Researcher: The target is a TetR-type helix-turn-helix domain-containing protein from the Terrabacteria group, a family best known as DNA-binding transcriptional regulators. Target sequence: MAATKHAQAIKNDTKDFITTAMLQLLTKEKLSTLTVSQVCKKAGVSRMAFYRNFDGLEQILYEYYQPKIAAVFDVIRQNSQFSSKFDSLLQFFNTFGDDLLLSIDRGYEPIIQQIFIEEITRFYAADNDEYLTAFMSAGVYAIWQKWLLDGQQKPLKEIMDFLKQFETIKGTIE
The binder is a 79-residue miniprotein. Starting sequence: MSSERSRRAKENFQRFIELLRKVLAEGKLTEEDADIVIDFLREQIENSRNLEEDFREELLREYEEMVEEYERQKRRRRR

The two are predicted to dock like this:
């Protein structure tokens, strides 16, 4: 029991060292130029220790961001003050857009997109058919991404009003 | 960076801090999930490129007031 608990604690510290090193390197480097060796050297761990914890560099980013983004969505979902799901999602997007912009610049945006679409899908799934949920989830992400890349110039209320028109059009299109 | 974009970013962070304060006060998050969101929010404020430094400093003060209130709430619940 004590040896097993100690071994588990050492493994968790190794994951943290690797993750911290990865994030530090990504402040200056693109994902496409990083290697396992560079991350291990920065983290002060062996390649053997790396592969005990991760299959590759992309898994580091998924395991870092997934619980954080999910917990933020849990906060949003538990708050009954929002009048619509669009308002809740826009609050999230307005607050956390910088990670998306960084991920695009550093070449790991597909990992962030995967997590966001999973959470947006959960947001829409309760009352919608599977294909409509997929359409809305991808569309909401794409509009947010475009708004950020355009420099946030269009007032977010206009984008919200545009999205609400899609809900109205859905109701009238066969 | 435009002054209007920085003002909007500050207001967005302020609204999320207030939302988080209310959710934490309701006790609906595990301590683990609360710690995750609290830490992530700090990272976002510190790293935001849309914020002027004066606004970042003001946000970090408001953030720290929220964290102190949460820590007091946790101590009271354990009693």
């Amino acid at each position: 029991m004590a040896a097993t608990k100690h071994a588990q604690a050492i493994k968790n510290d190794t994951k943290d060292f690797i993750t911290t090193a990865m994030l530090q390197l990504l402040t200056k480097e693109k994902l496409s130029t990083l290697t396992v060796s560079q991350v291990c050297k920065k983290a002060g761990v062996s390649r053997m220790a790396f592969y005990r914890n991760f299959d590759g560099l992309e898994q580091i980013l998924y395991e870092y961001y997934q619980p954080k983004i999910a917990a933020v969505f849990d906060v949003i979902r538990q708050n009954s003050q929002f009048s619509s799901k669009f308002d809740s999602l826009l609050q999230f997007f307005n607050t956390f857009g910088d990670d998306l912009l960084l991920s695009i610049d550093r070449g790991y945006e597909p990992i962030i997109q995967q997590i966001f679409i999973e959470e947006i899908t959960r947001f829409y799934a309760a009352d919608n058919d599977e294909y409509l949920t997929a359409f809305m989830s991808a569309g909401v992400y794409a509009i947010w991404q475009k708004w950020l890349l355009d420099g946030q110039q269009k007032p977010l209320k206009e984008i919200m009003d545009f999205l609400k028109q899609f809900e109205t059009i859905k109701g009238t299109i066969e | 960076m435009s002054s209007e974009r920085s003002r909007r970013a500050k207001e967005n962070f302020q609204r999320f801090i207030e939302l988080l304060r209310k959710v934490l006060a309701e006790g609906k998050l595990t301590e683990e999930d609360a710690d995750i969101v609290i830490d992530f929010l700090r990272e976002q404020i510190e790293n935001s490129r849309n914020l002027e430094e004066d606004f970042r400093e003001e946000l970090l003060r408001e953030y720290e007031e929220m964290v102190e209130e949460y820590e007091r709430q946790k101590r009271r619940r354990r009693r």
How does it sit?

Modeller: No assay stands behind any of this: the structures are computed, and so is every effect on binding. In the modelled complex, two binder helices lie against target helices. From the first, Phe16 reaches target Val72, Val75, Thr95 and Phe96, with Leu19, Leu20 and Val23 around Val75. From the second, Ile36, Val37 and Phe40 cover Pro67, Lys68, Ala71 and Val72. Nearby, Glu43 hydrogen-bonds to target Tyr64, Gln44 to Asp99, and Ser48 and Asn50 to Asp98. One awkward spot is binder Asp33, close to target Asp74 with the same charge.

Researcher: Start with tyrosine in place of binder Phe13, which rests on target Thr95. Is that design a stronger binder than the parent sequence?

Modeller: No, it is predicted to be weaker, so the parent sequence stays. Tyr13 makes only slight contact with Thr95. The added hydroxyl probably suits this contact less well than the plain ring.

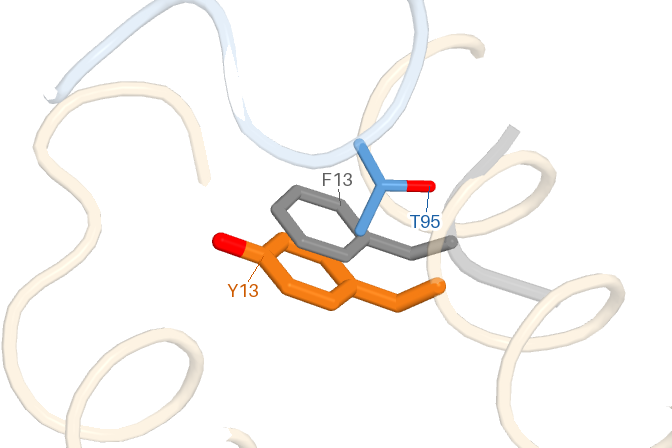
Tyrosine in place of binder Phe13, with the old side chain gray, the new one orange and target Thr95 blue. The close-ups each come from a single predicted structure, whose polar contacts are dashed; the text goes by what most predictions agree on, which may be fewer bonds.

Researcher: Next, a double mutation: alanine in place of Val23, which touches target Val75, and leucine in place of Arg49, whose backbone hydrogen-bonds to Asp98. Is binding preserved, improved or reduced?

Modeller: Reduced, by prediction, and the parent sequence is kept. Leu49 retains the backbone hydrogen bond. Ala23 now meets target Gln78 instead of Val75, and binder Leu19 loses Val75 too, while Arg15 gains Gln91. The likely cost is lost hydrophobic contact around Val75, though the pair can't be separated.

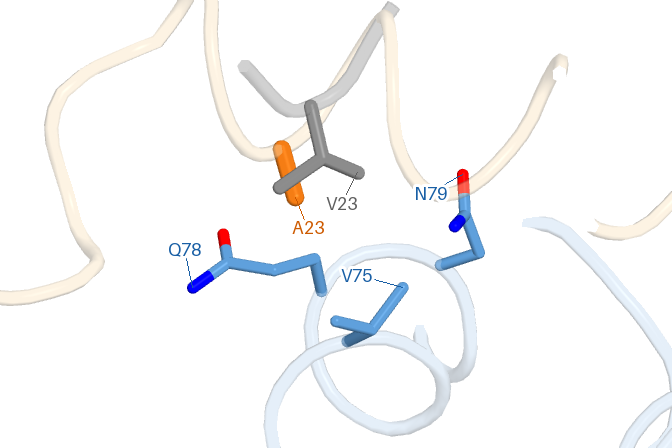
Alanine in place of binder Val23, near target Val75, Gln78 and Asn79.

Researcher: Please excuse the basic question, but what do phenylalanine in place of Ile36 and glutamine in place of Glu43 do to affinity? Ile36 sits on target Pro67, Lys68 and Ala71; Glu43 hydrogen-bonds to Tyr64.

Modeller: Together they are predicted to reduce it greatly, so neither is carried forward. The model no longer settles on a docked arrangement, leaving no new contacts to read. The larger ring may not fit where isoleucine did, but the glutamine could share the blame.

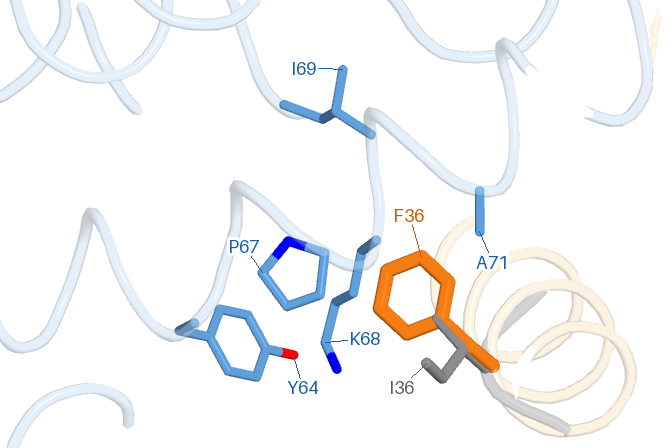
Phenylalanine in place of binder Ile36, laid onto the earlier design's pose, near target Tyr64, Pro67, Lys68, Ile69 and Ala71.

Researcher: What happens to the strength of the complex with glutamine in place of Arg5, which only grazes target Gly151 and Gln152, and tyrosine in place of Asp33, the residue facing Asp74?

Modeller: The pair is expected to weaken it severely, and the parent sequence stands. Again there is no dependable docked pose. Tyrosine removes the negative charge, so that alone does not secure binding here; its bulk may be a problem, but the design doesn't isolate it.

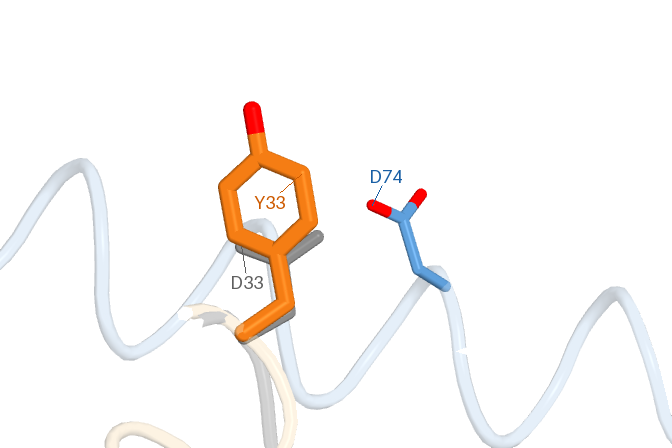
Tyrosine in place of binder Asp33, laid onto the earlier design's pose, near target Asp74.

Researcher: Now glycine in place of Arg5, together with glutamine in place of Phe16, the ring on Val72, Val75, Thr95 and Phe96. Is this a stronger binder?

Modeller: No, it is modelled as far weaker and is dropped. The docked arrangement is lost. A polar side chain is a poor match for that largely hydrophobic patch, which is the likelier trouble, but two mutations came together.

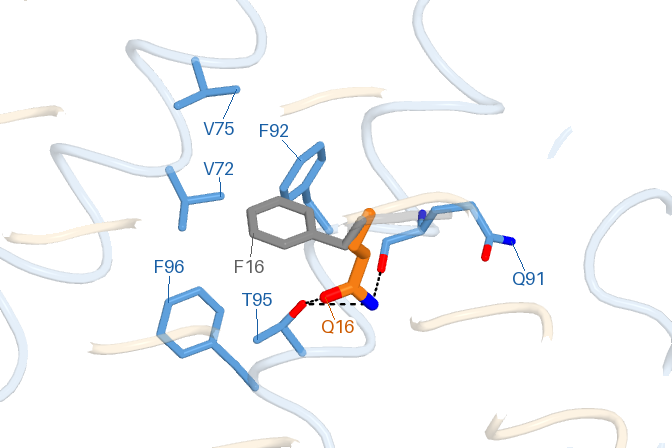
Glutamine in place of binder Phe16, near target Val72, Val75, Gln91, Phe92, Thr95 and Phe96.

Researcher: Then take position 16 alone, with valine in place of Phe16. Is binding preserved, improved or reduced?

Modeller: Sharply reduced, according to the model, and Phe16 remains in the parent sequence. Once more no reliable pose emerges. Valine is hydrophobic, so greasiness alone seems insufficient; it is probably too small to replace the ring.

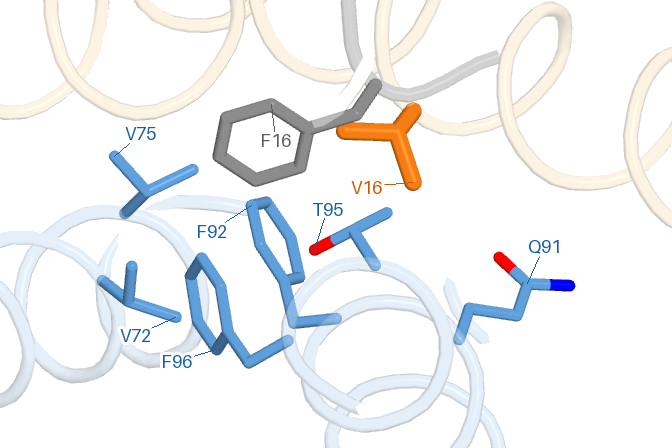
Valine in place of binder Phe16, near target Val72, Val75, Gln91, Phe92, Thr95 and Phe96.

Researcher: Back to position 33. What does threonine in place of Asp33, on its own, do to affinity?

Modeller: It is predicted to raise it, so this design becomes the parent sequence. Thr33 rests on target Ala71, while Phe16 gives up its contact with Thr95. The likely gain is removing a negative charge from beside Asp74 with a side chain that stays small.

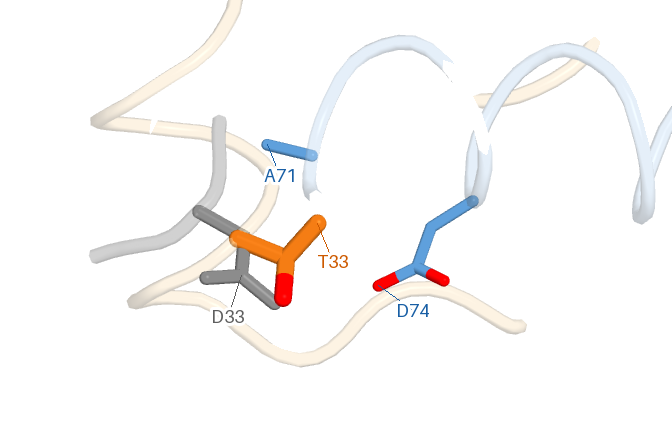
Threonine in place of binder Asp33, near target Ala71 and Asp74.

Researcher: With Thr33 in place, what does alanine in place of Ile36 do to the strength of the complex? The isoleucine covers Pro67, Lys68 and Ala71.

Modeller: It weakens it, by prediction, and Ile36 is retained. Ala36 only skims the same three target residues. Binder Glu43 gains a salt bridge with target Lys68, but that evidently doesn't make up for the hydrophobic surface lost.

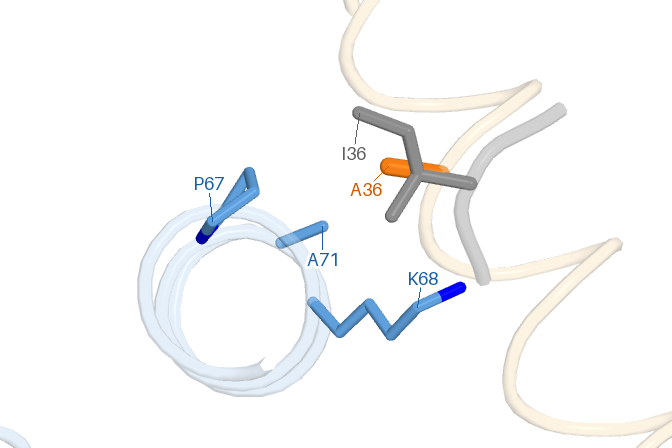
Alanine in place of binder Ile36, near target Pro67, Lys68 and Ala71.

Researcher: Try leucine in place of Asn12, which touches target Asn94, and alanine in place of Val37, which touches Ala71 and Val75. Is that a stronger binder than the parent sequence?

Modeller: No, the prediction is weaker, and neither mutation is kept. Leu12 holds Asn94 and adds target Leu156, and the Glu43 to Lys68 salt bridge appears again. Ala37 keeps Ala71 but loses Val75. The contacts don't show which change does the harm.

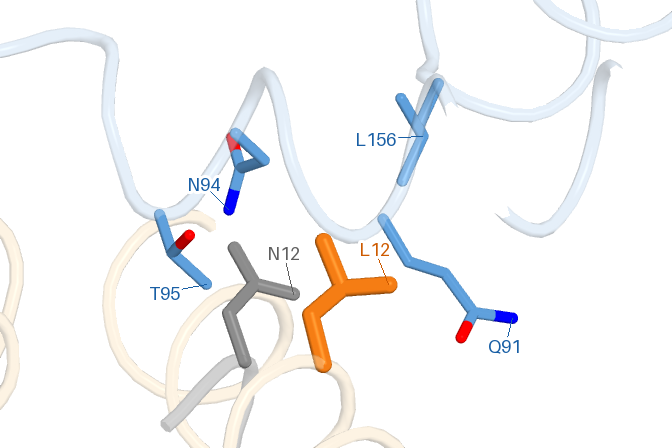
Leucine in place of binder Asn12, near target Gln91, Asn94, Thr95 and Leu156.

Researcher: Phe40 lies on target Lys68, Val72 and Phe96. With aspartate in its place, is binding preserved, improved or reduced?

Modeller: Reduced, the model expects, so Phe40 stays. Asp40 forms a salt bridge with target Lys68, and so does Glu43, yet contact with Val72 and Phe96 is gone. A charge pair here seems a poor trade for an aromatic ring on hydrophobic neighbours.

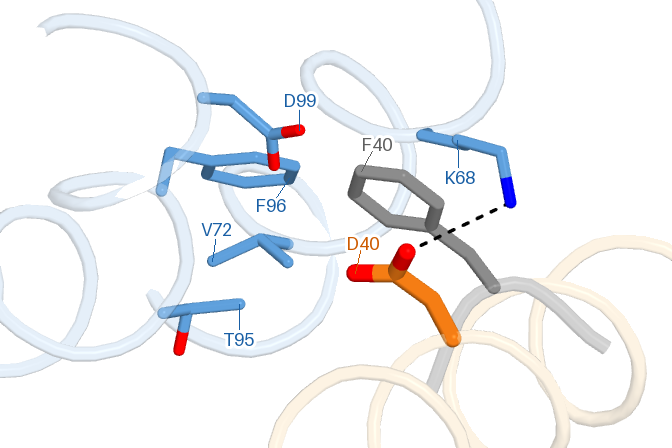
Aspartate in place of binder Phe40, near target Lys68, Val72, Thr95, Phe96 and Asp99.

Researcher: Next, methionine in place of Leu19, which touches Val75, Asn79 and Phe82, and serine in place of Gln44, which touches Phe96 and hydrogen-bonds to Asp99. What do they do to affinity?

Modeller: Together they are predicted to raise it, and both join the parent sequence. Met19 keeps Val75 and Asn79 but not Phe82. Ser44 keeps both of its predecessor's contacts, and Phe16 regains Thr95. These modest shifts don't clearly explain the gain, or say which mutation earns it.

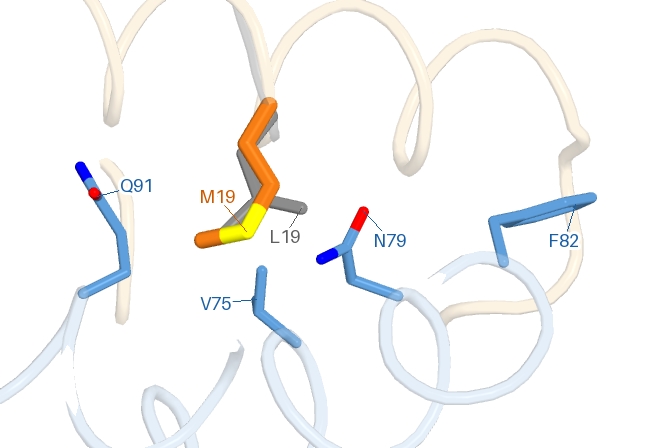
Methionine in place of binder Leu19, near target Val75, Asn79, Phe82 and Gln91.

Researcher: On that new parent, consider tyrosine in place of Phe13, on Thr95, with arginine in place of Phe40, on Lys68, Val72, Phe96 and Asp99. What happens to the strength of the complex?

Modeller: The pair is computed to weaken it, and the parent sequence is unchanged. Arg40 gains a salt bridge with target Asp99 and a hydrogen bond to the backbone of Thr95, and binder Arg8 and Lys22 also pick up hydrogen bonds. But Tyr13 sits loosely, Phe16 and Ser44 lose Phe96, and Ser44 loses Asp99. New polar contacts apparently don't repay the lost packing.

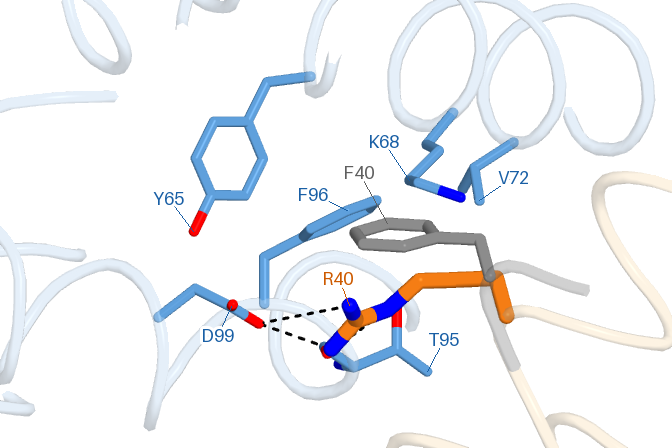
Arginine in place of binder Phe40, near target Tyr65, Lys68, Val72, Thr95, Phe96 and Asp99.

Researcher: Now glutamate in place of Arg8, which has no steady target contact, plus alanine in place of Val37, which touches Ala71, Val72 and Val75. Is this a stronger binder?

Modeller: Yes, stronger, by prediction, and it becomes the parent sequence. Glu8 still has no steady contact, and Ala37 keeps only Ala71, while Phe40 adds target Tyr65. The contacts don't account well for the improvement. They do show that alanine at 37 is compatible with a better design.

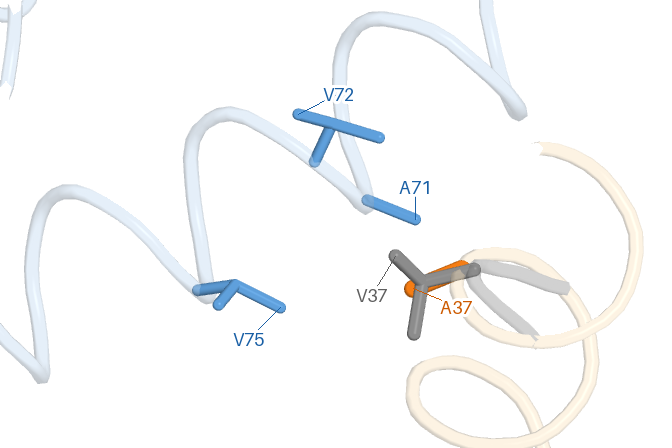
Alanine in place of binder Val37, near target Ala71, Val72 and Val75.

Researcher: What about serine in place of Met19, which touches Val75, Asn79 and Gln91, and tryptophan in place of Ala37, on Ala71? Is binding preserved, improved or reduced?

Modeller: Greatly reduced, the model predicts, so Met19 and Ala37 stay. No trustworthy pose remains. Serine gives up hydrophobic reach and tryptophan adds much bulk; either could be responsible.

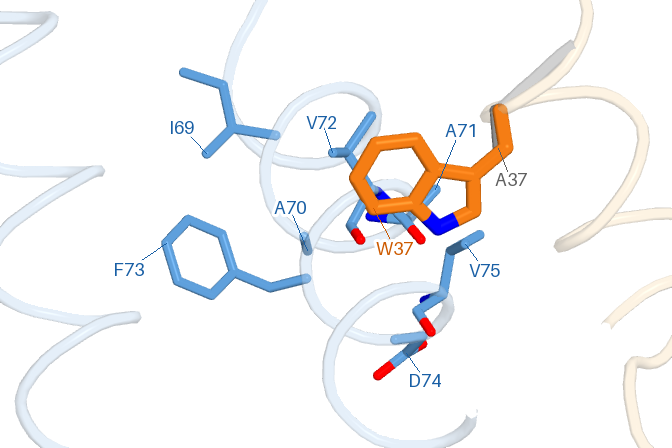
Tryptophan in place of binder Ala37, laid onto the earlier design's pose, near target Ile69, Ala70, Ala71, Val72, Phe73, Asp74 and Val75.

Researcher: Glutamine in place of Phe16 came up earlier with a partner. Alone in this parent, where Phe16 touches Val72, Thr95 and Phe96, what does it do to affinity?

Modeller: It is predicted to reduce it heavily, and Phe16 is kept. Gln16 holds only Thr95. Elsewhere, Phe13 loses Thr95, Ala37 loses Ala71 and Phe40 loses Tyr65. A polar chain probably can't replace the ring against Val72 and Phe96, and here no second mutation clouds the result.

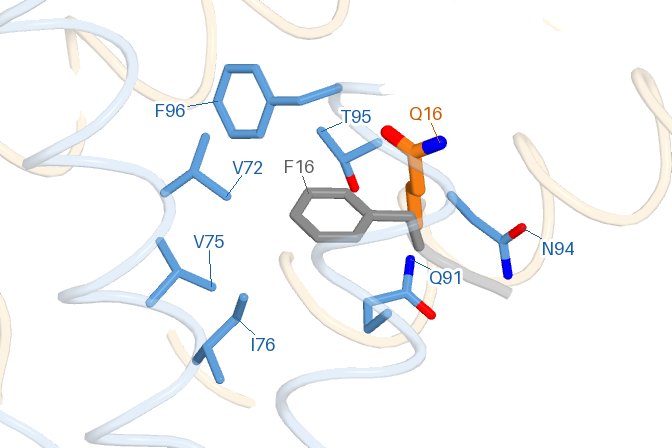
Glutamine in place of binder Phe16, near target Val72, Val75, Ile76, Gln91, Asn94, Thr95 and Phe96.

Researcher: And leucine in place of Phe16, with aspartate in place of Asn50, which hydrogen-bonds to target Asp98 through both backbone and side chain? What happens to the strength of the complex?

Modeller: A severe weakening is predicted, and the parent sequence holds. The docked pose is lost. Asp50 would put a negative charge beside Asp98, a plausible source of repulsion, but the loss of the Phe16 ring may matter as much.

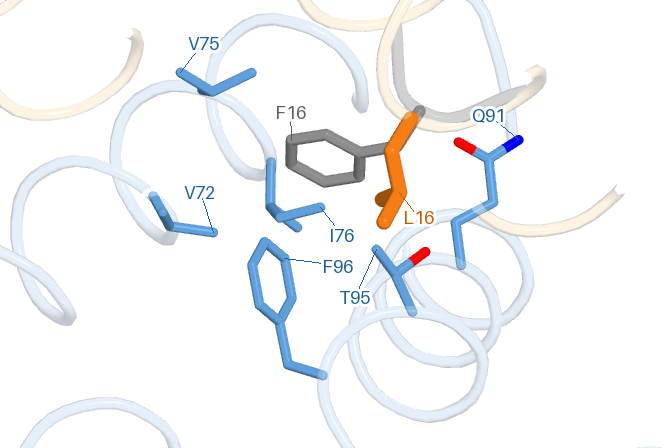
Leucine in place of binder Phe16, laid onto the earlier design's pose, near target Val72, Val75, Ile76, Gln91, Thr95 and Phe96.

Researcher: Take glutamate in place of Arg5, whose side chain hydrogen-bonds to the backbone of Gly151, and valine in place of Phe13, on Thr95. Is that design stronger than the parent sequence?

Modeller: No, weaker, according to the prediction, and neither is adopted. Glu5 has no steady contact and Val13 scarcely meets Thr95. Asn12 also loses its hydrogen bond to the backbone of Asn94, and Glu43 its packing on Tyr64. Both mutated positions lose contact, so the cause stays shared.

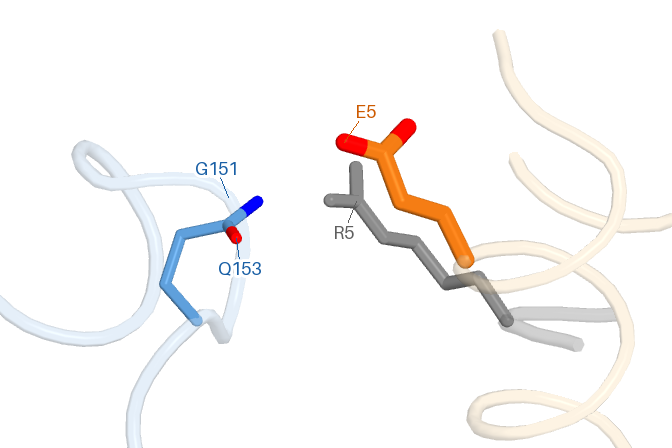
Glutamate in place of binder Arg5, near target Gly151 and Gln153.

Researcher: Which design is best overall, then?

Modeller: The one with Glu8 and Ala37, which also carries Thr33, Met19 and Ser44. It is predicted to bind far more strongly than the starting design. Final sequence: MSSERSREAKENFQRFIEMLRKVLAEGKLTEETADIAIDFLRESIENSRNLEEDFREELLREYEEMVEEYERQKRRRRR

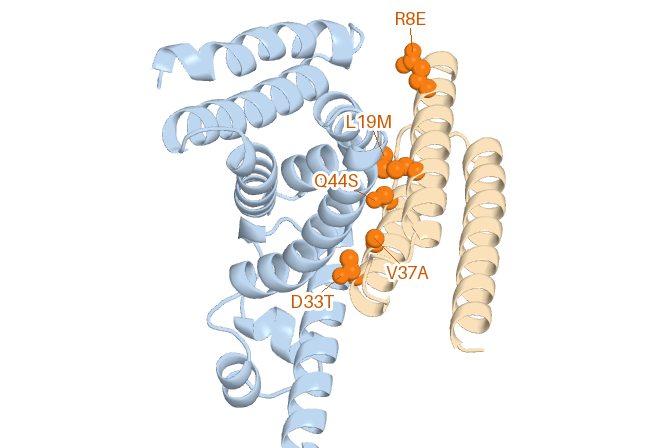
The whole final complex, with the target pale blue, the binder pale orange and the side chains that differ from the start shown as orange spheres.

Researcher: So what does this target want from a binder?

Modeller: The predictions favor a hydrophobic core with polar contacts at its edge. Position 16 is the clearest: keep phenylalanine against target Val72, Thr95 and Phe96, since valine and glutamine each fail badly alone, and leucine fails in a pair. Phenylalanine is also favored at 40, where aspartate loses out alone and arginine in a pair, despite their salt bridges. At 13, tyrosine is worse alone, and valine does no better in company.

Position 36 wants isoleucine on Pro67, Lys68 and Ala71; alanine is too small, and phenylalanine is suspect but untested alone. Position 33, near target Asp74, favors small, uncharged threonine over aspartate. Alanine at 37 and methionine at 19 belong to the best design, but their own contributions are unproven, as is serine's at 44.

At the edge, keep Glu43 near Tyr64 and Lys68, and Asn50 on Asp98. Arg5 is worth keeping too, though its replacements were never tried alone. Avoid polar or undersized side chains at 16, added negative charge near Asp74 or Asp98, and trading core packing for a new salt bridge.